# Designing a Minibinder for Ureidoglycolate Lyase

The target is ureidoglycolate lyase from an unclassified Vibrio.

Target sequence: MHKVLTIEPLTEEAYSEFGQVIEFDINENDDYQIKNDGSAKRYRDFTQAGYAVDDDTDIGIFKIIPLHDSNNVPMLERHPLGKQSMIPLNQQKLIIVVAPPSDEPQIDNMKAFITNGRQGITYNTGVWHCPLRTLSKTDDDYILVIDHKGGKDNCDMVYFDEKTNVELIFQLWH

Starting binder sequence: MLKYLSEEEAEERPDLEFISKDRVELDDRVYEVLTLRDDDGEPYISVIPEDDEPVSEEKIEKIKEFFN

Co-folded model of the target and the binder:
């Protein structure tokens, strides 16, 4: 099987079956609440990201290691115990490859997205995804990760067989 | 700021670390875009068409803007 995924811009609508977009491109006219007696403006509420923040919530940092052959998607993983949020710390664009939750990932249902440098994402519980890749311009490629503790119990992996080829292509606009 | 190297110029820079390659379609042509970095972390790209036709400066600039 050979599948080519066209990487599309990340939008809330296109991503809605997979998770949430964490939008931090704040405009002057965006709605906010005044907090702390005027010392802060609070924009956007991402509680719909689905964390019951408790003792099982984990907060960590990924340093992304570049892949030499980034055109291919050899495997997918999922986190069955909870959602996972990925927030870029250096305004880097993220490449997001996902498939809906299922017992086995369905290649025909895979989608690929690119963020705009001012967006993070949350994967819904059980969403199949490839390991995160970025278009970082520097080697300071750090991602804030918020997810559920569980170690090996919270990571299922499926590698595609040798006859399956899933690859990515960017389609640019004028 | 993302710097451009031709394929020949990139071959003359074996000191640069290869980071990744990406497949890009622009105006019905497909390109391979290589991302490289120097020891200071400065990024470079090289744009290699899949066909035998030269890459125009206009296409190079559009690809640079996308990856910048």
């Amino acid at each position: 099987m050979h599948k080519v995924l066209t990487i599309e811009p990340l939008t809330e609508e296109a991503y809605s079956e997979f998770g949430q977009v964490i939008e931090f491109d704040i405009n002057e006219n965006d709605d906010y609440q005044i907090k702390n007696d005027g010392s802060a403006k609070r924009y956007r509420d991402f509680t719909q990201a689905g964390y019951a923040v408790d003792d099982d919530t984990d907060i960590g940092i990924f340093k992304i290691i570049p892949l030499h052959d980034s055109n291919n998607v050899p495997m997918l993983e999922r986190h069955p115990l909870g959602k996972q949020s990925m927030i870029p710390l250096n305004q880097q664009k993220l490449i997001i490859v996902v498939a809906p939750p299922s017992d086995e990932p369905q290649i025909d249902n895979m989608k690929a997205f690119i963020t705009n440098g001012r967006q993070g994402i949350t994967y819904n519980t059980g969403v199949w995804h490839c390991p995160l890749r970025t278009l970082s311009k520097t080697d300071d490629d750090y991602i804030l990760v918020i997810d559920h503790k569980g170690g090996k119990d919270n990571c299922d992996m499926v590698y595609f067989d040798e006859k399956t080829n899933v690859e990515l292509i960017f389609q640019l606009w004028h | 700021m993302l710097k451009y190297l031709s394929e020949e110029e990139a071959e003359e820079r074996p000191d640069l670390e290869f980071i990744s390659k990406d497949r890009v379609e622009l105006d019905d042509r497909v390109y391979e875009v290589l991302t490289l970095r120097d020891d200071d972390g400065e990024p470079y790209i090289s744009v290699i068409p899949e066909d035998d036709e030269p890459v125009s400066e206009e296409k190079i600039e559009k690809i640079k803007e996308f990856f910048n």

All structures and binding effects described here are computed, not measured.

## 1. Asp22→Trp/Phe67→Asp

In the Asp22→Trp/Phe67→Asp variant, predicted recognition of the target is far poorer. In the parent, binder Asp22 forms a salt bridge with target Arg133, and binder Phe67 rests against target Leu135 and Phe170. The variant has no reliable bound position. Added bulk at 22 or a charge facing nonpolar groups at 67 could be responsible. The starting binder remains the parent.

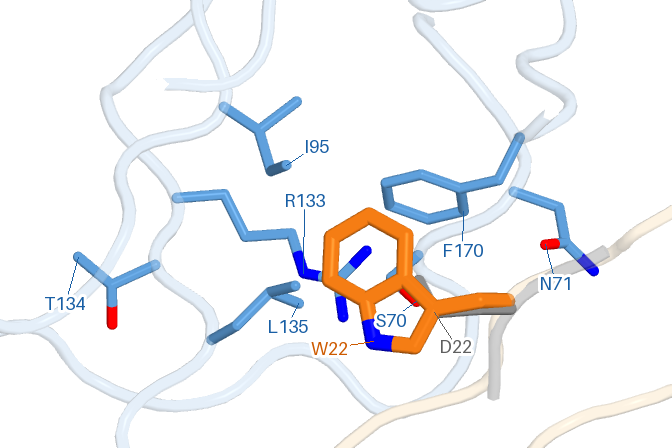
Asp22→Trp is overlaid on the parent's pose, with the old side chain gray, the new one orange, and target residues, including Arg133 and Phe170, blue. In every panel, a dashed line is a polar contact in that particular model; the discussion ignores those that don't recur across predictions.

## 2. Glu25→Asn

Introducing Glu25→Asn into the binder increases its predicted affinity. Position 25, on the binder's second strand, keeps its backbone hydrogen bonds to target Phe170 and Leu172, and now also touches and hydrogen-bonds to target Gln171. Nearby, binder Leu26 reaches target Trp173 and His174, and binder Asp27 gains a backbone bond to Leu172. The shorter, neutral amide seems to let the chains pair further along. This design becomes the parent.

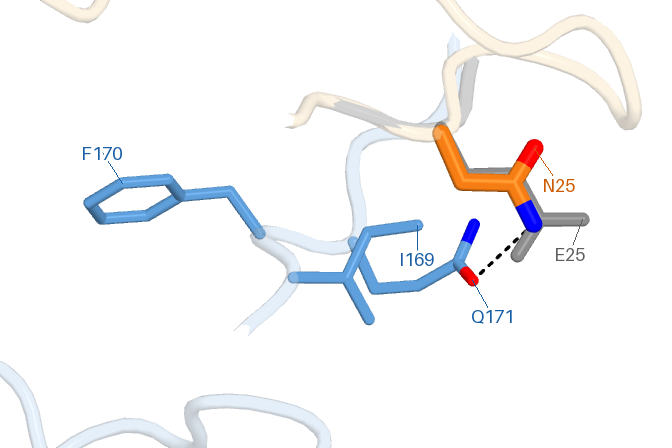
Glu25→Asn is shown with target Ile169, Phe170 and Gln171.

## 3. Asp27→Leu/Lys62→Ala

With Asp27→Leu/Lys62→Ala, the binder's modelled affinity falls. Its loop residue Asp27 bonds to the backbone of target Leu172 and His174, whereas leucine only grazes Leu172 and Trp173. On the binder's second helix, alanine gives up lysine's contact with His174. Binder Asp28 and Glu58 also lose contacts, suggesting a looser hold on the target's C-terminal end. Neither swap is kept.

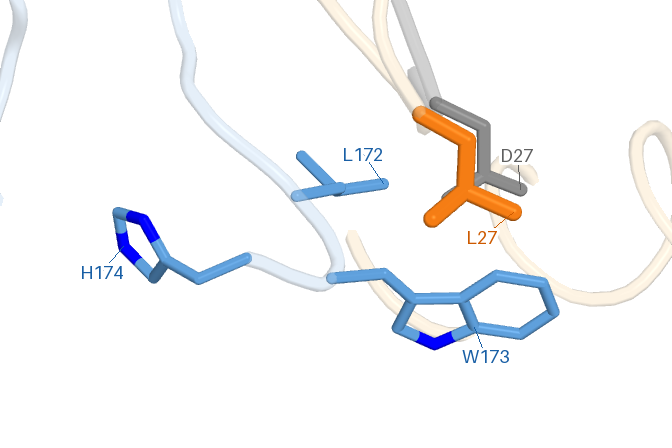
Asp27→Leu is shown with target Leu172, Trp173 and His174.

## 4. Arg23→Met

The Arg23→Met variant is predicted to recognize the target better. Like arginine, methionine at this second-strand position lies against target Asn71 and Ile169 and pairs with the backbone of target Phe170. The salt bridge to target Glu167 disappears and is evidently dispensable. A flexible, nonpolar chain may simply be a better neighbour for Ile169. Met23 is carried forward.

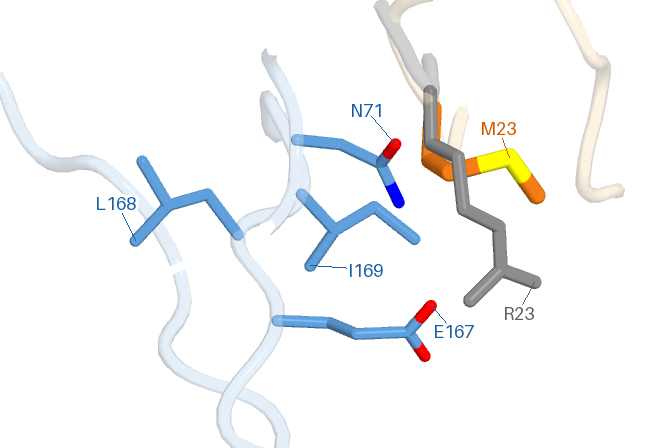
Arg23→Met is shown with target Asn71, Glu167 and Ile169.

## 5. Ile19→Ser/Ser20→Tyr/Met23→Ile

Introducing Ile19→Ser/Ser20→Tyr/Met23→Ile into the second strand decreases computed affinity. Binder positions 19 and 20, which only skim the target in the parent, now meet target Pro66, and the tyrosine also reaches target Ser70 and Arg133. Ile23 keeps methionine's contacts, but binder Asn25 and Val30 lose target Ile169. Isoleucine's branching may disturb that shared packing, though its effect is not isolated. The parent stands.

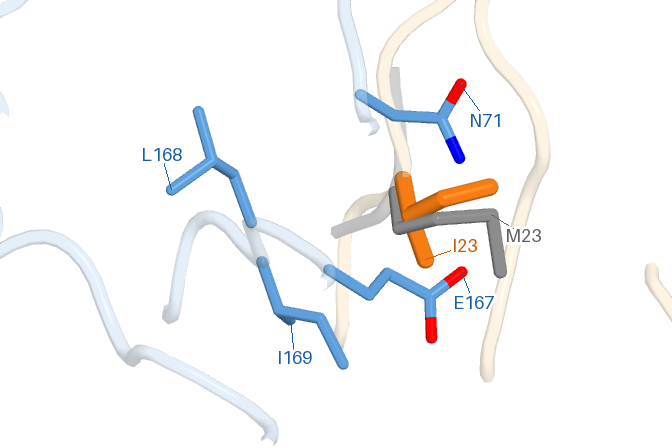
Met23→Ile is shown with target Asn71, Glu167 and Ile169.

## 6. Met23→Pro

When the binder is modified by Met23→Pro, its predicted affinity falls sharply. Proline still touches target Asn71 and Ile169 and retains backbone bonding to target Phe170, while binder Lys21 loses a salt bridge to target Asp69. These contacts hardly explain so large a drop. Proline's constrained ring and missing amide hydrogen probably suit a paired strand poorly. Met23 stays.

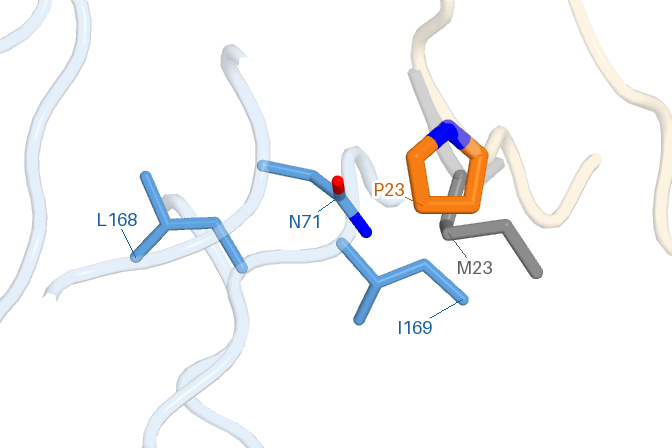
Met23→Pro is shown with target Asn71, Leu168 and Ile169.

## 7. Ser20→Gln/Asp22→Asn/Phe66→Leu

In the Ser20→Gln/Asp22→Asn/Phe66→Leu variant, modelled recognition is better. Binder Gln20, longer than serine, meets target Ser70 and hydrogen-bonds to the backbone of target Thr134. Binder Asn22 stays against target Phe170 but gives up the salt bridge to Arg133.

On the binder's second helix, Leu66 keeps target Phe170 and Leu172 and trades Ile114 for Leu135. Its backbone and that of binder Glu65 now bond to target Lys93, although binder Phe67 leaves Phe170. The new hydrogen bonds may outweigh the losses, but no single swap can be credited. All three enter the parent.

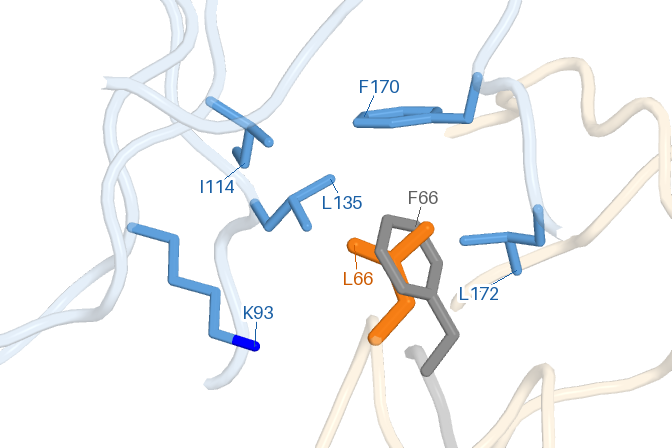
Phe66→Leu is shown with target Lys93, Ile114, Leu135, Phe170 and Leu172.

## 8. Arg37→Val/Leu66→Arg

Introducing Arg37→Val/Leu66→Arg greatly decreases expected affinity. In the parent, Arg37 on the binder's third strand bonds to the backbone of target Ser136, Lys137 and Thr138, which a valine side chain cannot do. Arginine at binder position 66 would bring a charge among target Leu135, Phe170 and Leu172. Both explanations are inferences, since no dependable complex emerges. The parent is retained.

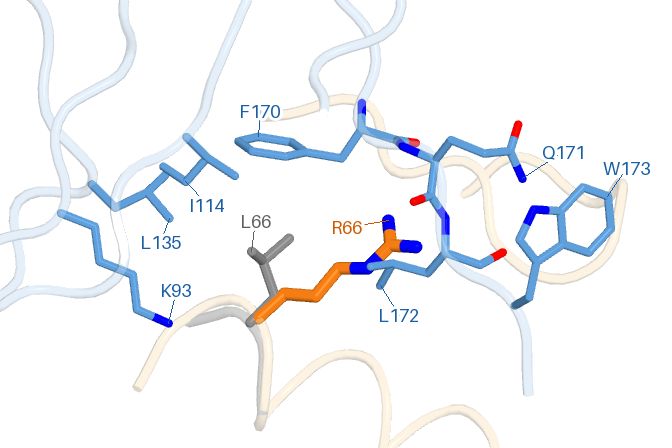
Leu66→Arg is overlaid on the parent's pose near target Leu135, Phe170 and Leu172.

## 9. Lys21→Thr

With Lys21→Thr, predicted affinity holds about steady. Either residue at this second-strand position pairs with the backbone of target His68, an interaction that needs no particular side chain. Elsewhere, binder Gln20 gains contact with target Ser136, and binder Phe67 gains a hydrogen bond to target Lys137 as binder Arg37 loses its own. The parent keeps Lys21.

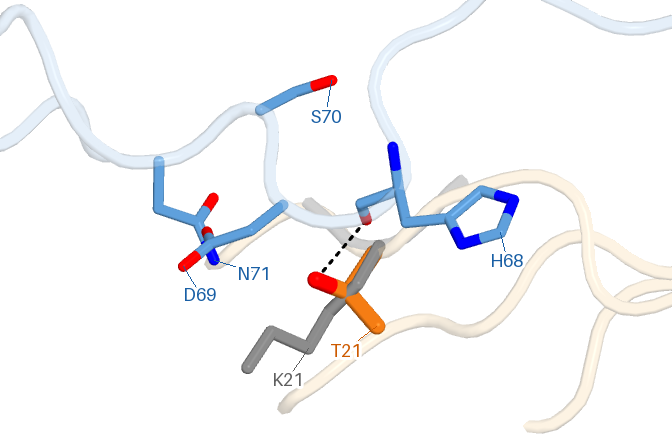
Lys21→Thr is shown with target His68, Asp69, Ser70 and Asn71.

## 10. Phe18→Gln/Arg37→Pro/Glu65→Asp

In the Phe18→Gln/Arg37→Pro/Glu65→Asp variant, computed recognition is far poorer. The binder sits differently, with position 18 leaving target His68 and position 37 leaving the target loop from Ser136 to Thr138. Neither finds a lasting new partner, while binder Asp65 preserves the backbone bond to target Lys93. Proline may distort the third strand, but the other swaps could contribute. The design is set aside.

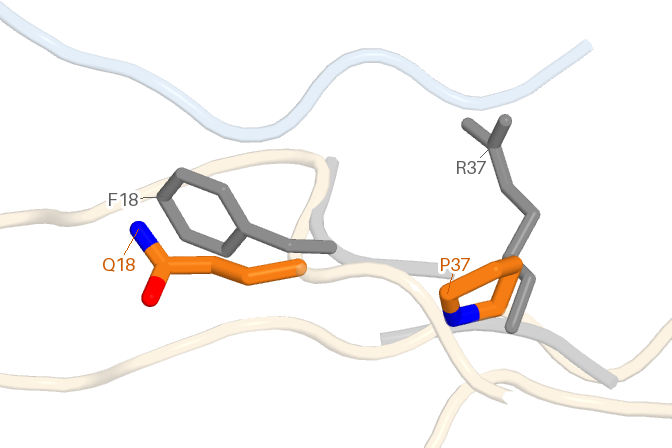
Arg37→Pro and Phe18→Gln are shown with the parent overlaid on the variant's pose and no target residue near enough to draw.

## 11. Phe18→Met/Met23→Arg/Leu26→Arg

Introducing Phe18→Met/Met23→Arg/Leu26→Arg sharply lowers predicted affinity. Binder Met18 only brushes target His68. Binder Arg23 restores the salt bridge to target Glu167, but reverses the favorable swap of design 4. Binder Arg26 loses leucine's contact with target Trp173, and neighbouring Asp27 loses its bonds to target Leu172 and His174. Fraying at this end of the strand plausibly adds to the cost of Arg23. The parent is unchanged.

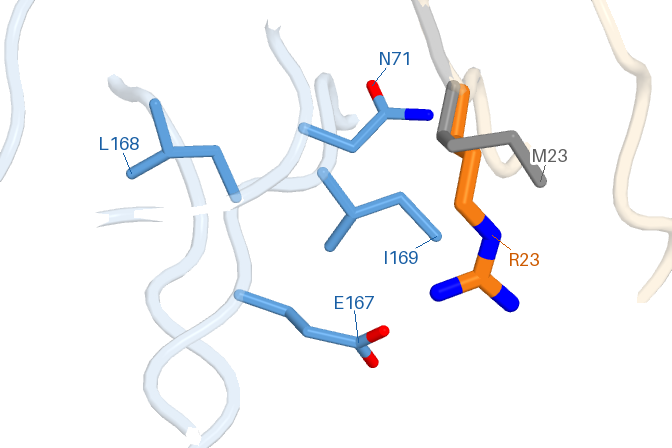
Met23→Arg is shown with target Asn71, Glu167 and Ile169.

## 12. Glu58→Gln

The binder is modified through Glu58→Gln, and its modelled affinity stays much the same. Acid and amide alike reach from the second helix to target His174. Because the two are similar in shape, the result suggests that negative charge matters little here. The parent keeps Glu58.

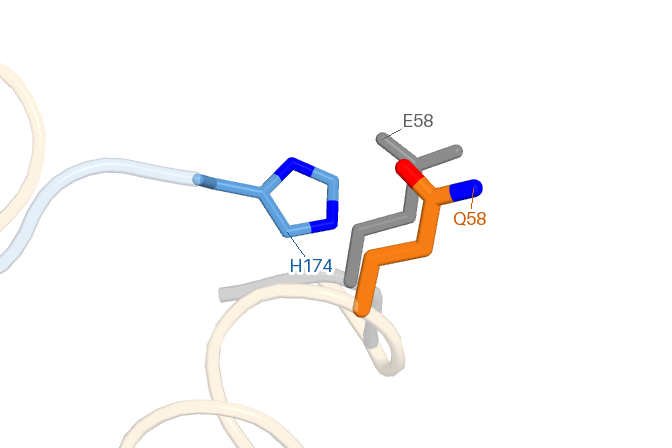
Glu58→Gln is shown with target His174.

## 13. Asn68→Gln

In the Asn68→Gln variant, predicted recognition is essentially intact. Asparagine, the binder's last residue, hydrogen-bonds to target Lys137, whereas glutamine makes only glancing contact with target Lys93 and Lys137. A bond at a chain end, which is often mobile, may be worth little. The swap is not adopted.

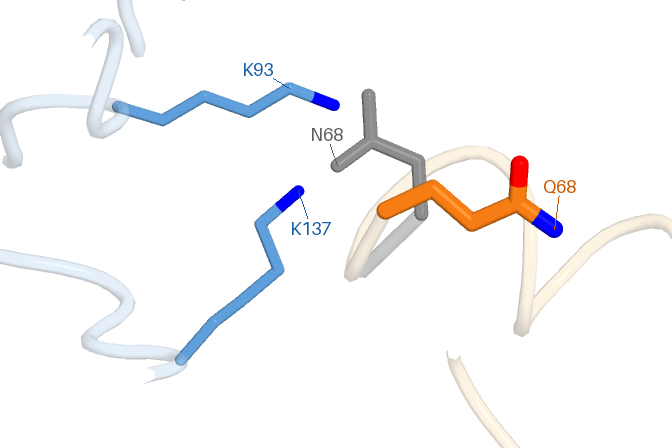
Asn68→Gln is shown with target Lys93 and Lys137.

## 14. Phe18→His/Ile19→Leu

Introducing Phe18→His/Ile19→Leu increases computed affinity. Both second-strand positions keep their partners, 18 against target His68 and 19 against target Pro66. Binder Lys21 gains contact with target Asp69 but loses its backbone bond to His68, and binder Arg37 sheds contacts with target Lys137 and Thr138. A more polar ring may suit the site beside His68, but the contacts neither clearly explain the gain nor separate the swaps. This design becomes the parent.

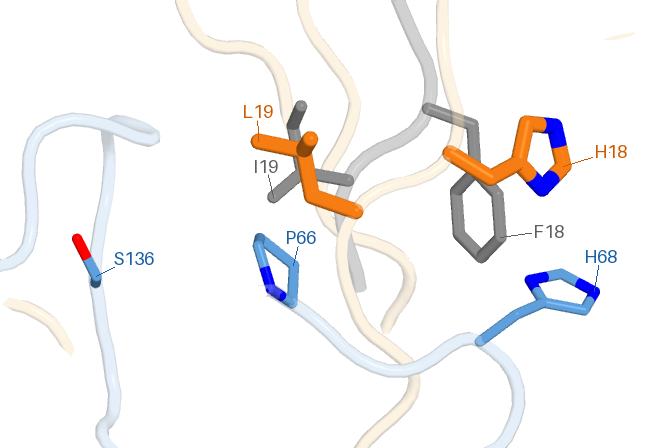
Ile19→Leu and Phe18→His are shown with target Pro66, His68 and Ser136.

## 15. Asp27→Glu/Val30→Ile/Lys59→His

With Asp27→Glu/Val30→Ile/Lys59→His, expected affinity falls. Binder Glu27 still touches target His174, but lacks aspartate's hydrogen bonds and its contact with target Trp173. Ile30, on the binder's third strand, meets target Ile169 as valine does, and His59, on its second helix, loses a faint contact with His174. Together with design 3, this suggests that position 27 needs a short polar group, although neither design isolates it. The parent stands.

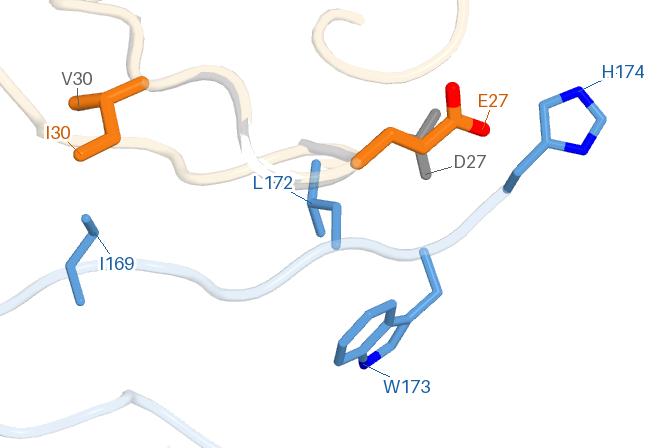
Asp27→Glu and Val30→Ile are shown with target Ile169, Leu172, Trp173 and His174.

## 16. Lys21→Tyr/Glu58→Trp

In the Lys21→Tyr/Glu58→Trp variant, predicted recognition is poorer. Binder Tyr21 keeps the backbone bond to target Ser70 but exchanges the salt bridge with target Asp69 for contact with Asn71. Binder Trp58 stays on target His174, while binder Leu26 and Lys62 lose it. Both positions tolerated smaller neutral residues in an earlier parent, so aromatic bulk is a likelier cause than lost charge. Neither swap is kept.

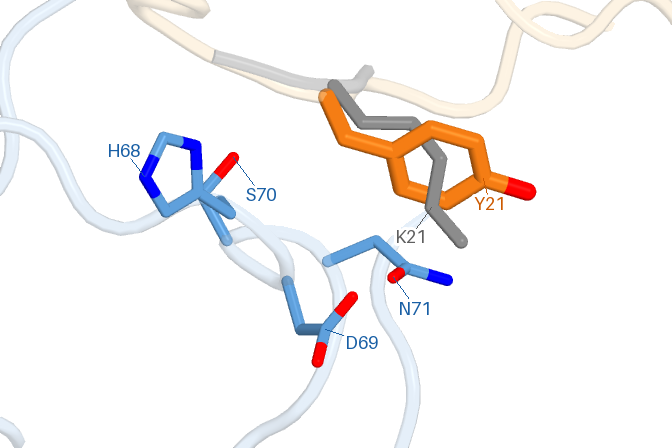
Lys21→Tyr is shown with target His68, Asp69, Ser70 and Asn71.

## 17. Leu2→Ile

Introducing Leu2→Ile leaves modelled affinity about unchanged. Either isomer in the binder's N-terminal loop lies against target Lys137, so the exact branching seems unimportant. Binder Lys21 loses its packing against target Asp69 at no evident cost. The parent keeps Leu2.

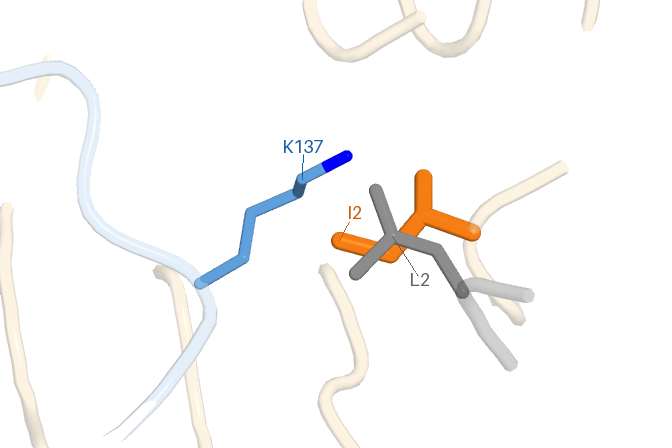
Leu2→Ile is shown with target Lys137.

## What the predictions favor

The best binder is design 14, which is predicted to bind far better than the start. It carries Phe18→His/Ile19→Leu/Ser20→Gln/Asp22→Asn/Arg23→Met/Glu25→Asn/Phe66→Leu, and its interface is modelled with confidence.

Final binder sequence: MLKYLSEEEAEERPDLEHLQKNMVNLDDRVYEVLTLRDDDGEPYISVIPEDDEPVSEEKIEKIKELFN

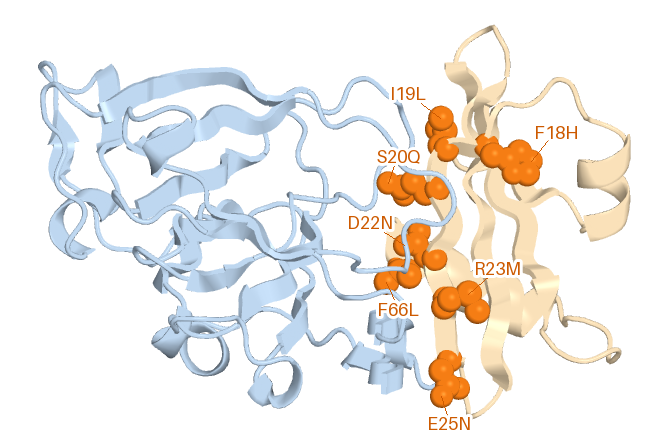
The final complex is shown with the target pale blue, the binder pale orange, and side chains that differ from the start as orange spheres.

The predictions favor a binder whose residues 23 to 27 run along target Ile169 to His174, pairing backbone to backbone at Phe170 and Leu172. The clearest preferences, each isolated by a single swap, are flexible, nonpolar methionine at 23, beside target Ile169, and a short neutral amide at 25, beside target Gln171. Hydrophobic Val24 and Leu26 and the short, hydrogen-bonding Asp27 complete this stretch of the binder.

Evidence elsewhere comes mainly from combined swaps and is less certain. It favors nonpolar residues at binder positions 66 and 67 over the target patch around Leu135 and Phe170, histidine and leucine at 18 and 19, neutral amides at 20 and 22, and arginine at 37, which finally pairs with target Asp139. Binder positions 2, 21, 58 and 68 tolerate modest changes.

The predictions disfavor proline in the binder's contacting strands. They also disfavor designs that put charge at 26, 66 or 67, replace Asp27, or add large aromatic groups at 20, 21, 22 or 58, though none of these changes is tested alone. The salt bridges to target Arg133 and Glu167 can both be given up, which suggests that strand pairing and well-fitted nonpolar contacts matter more here than matching charges.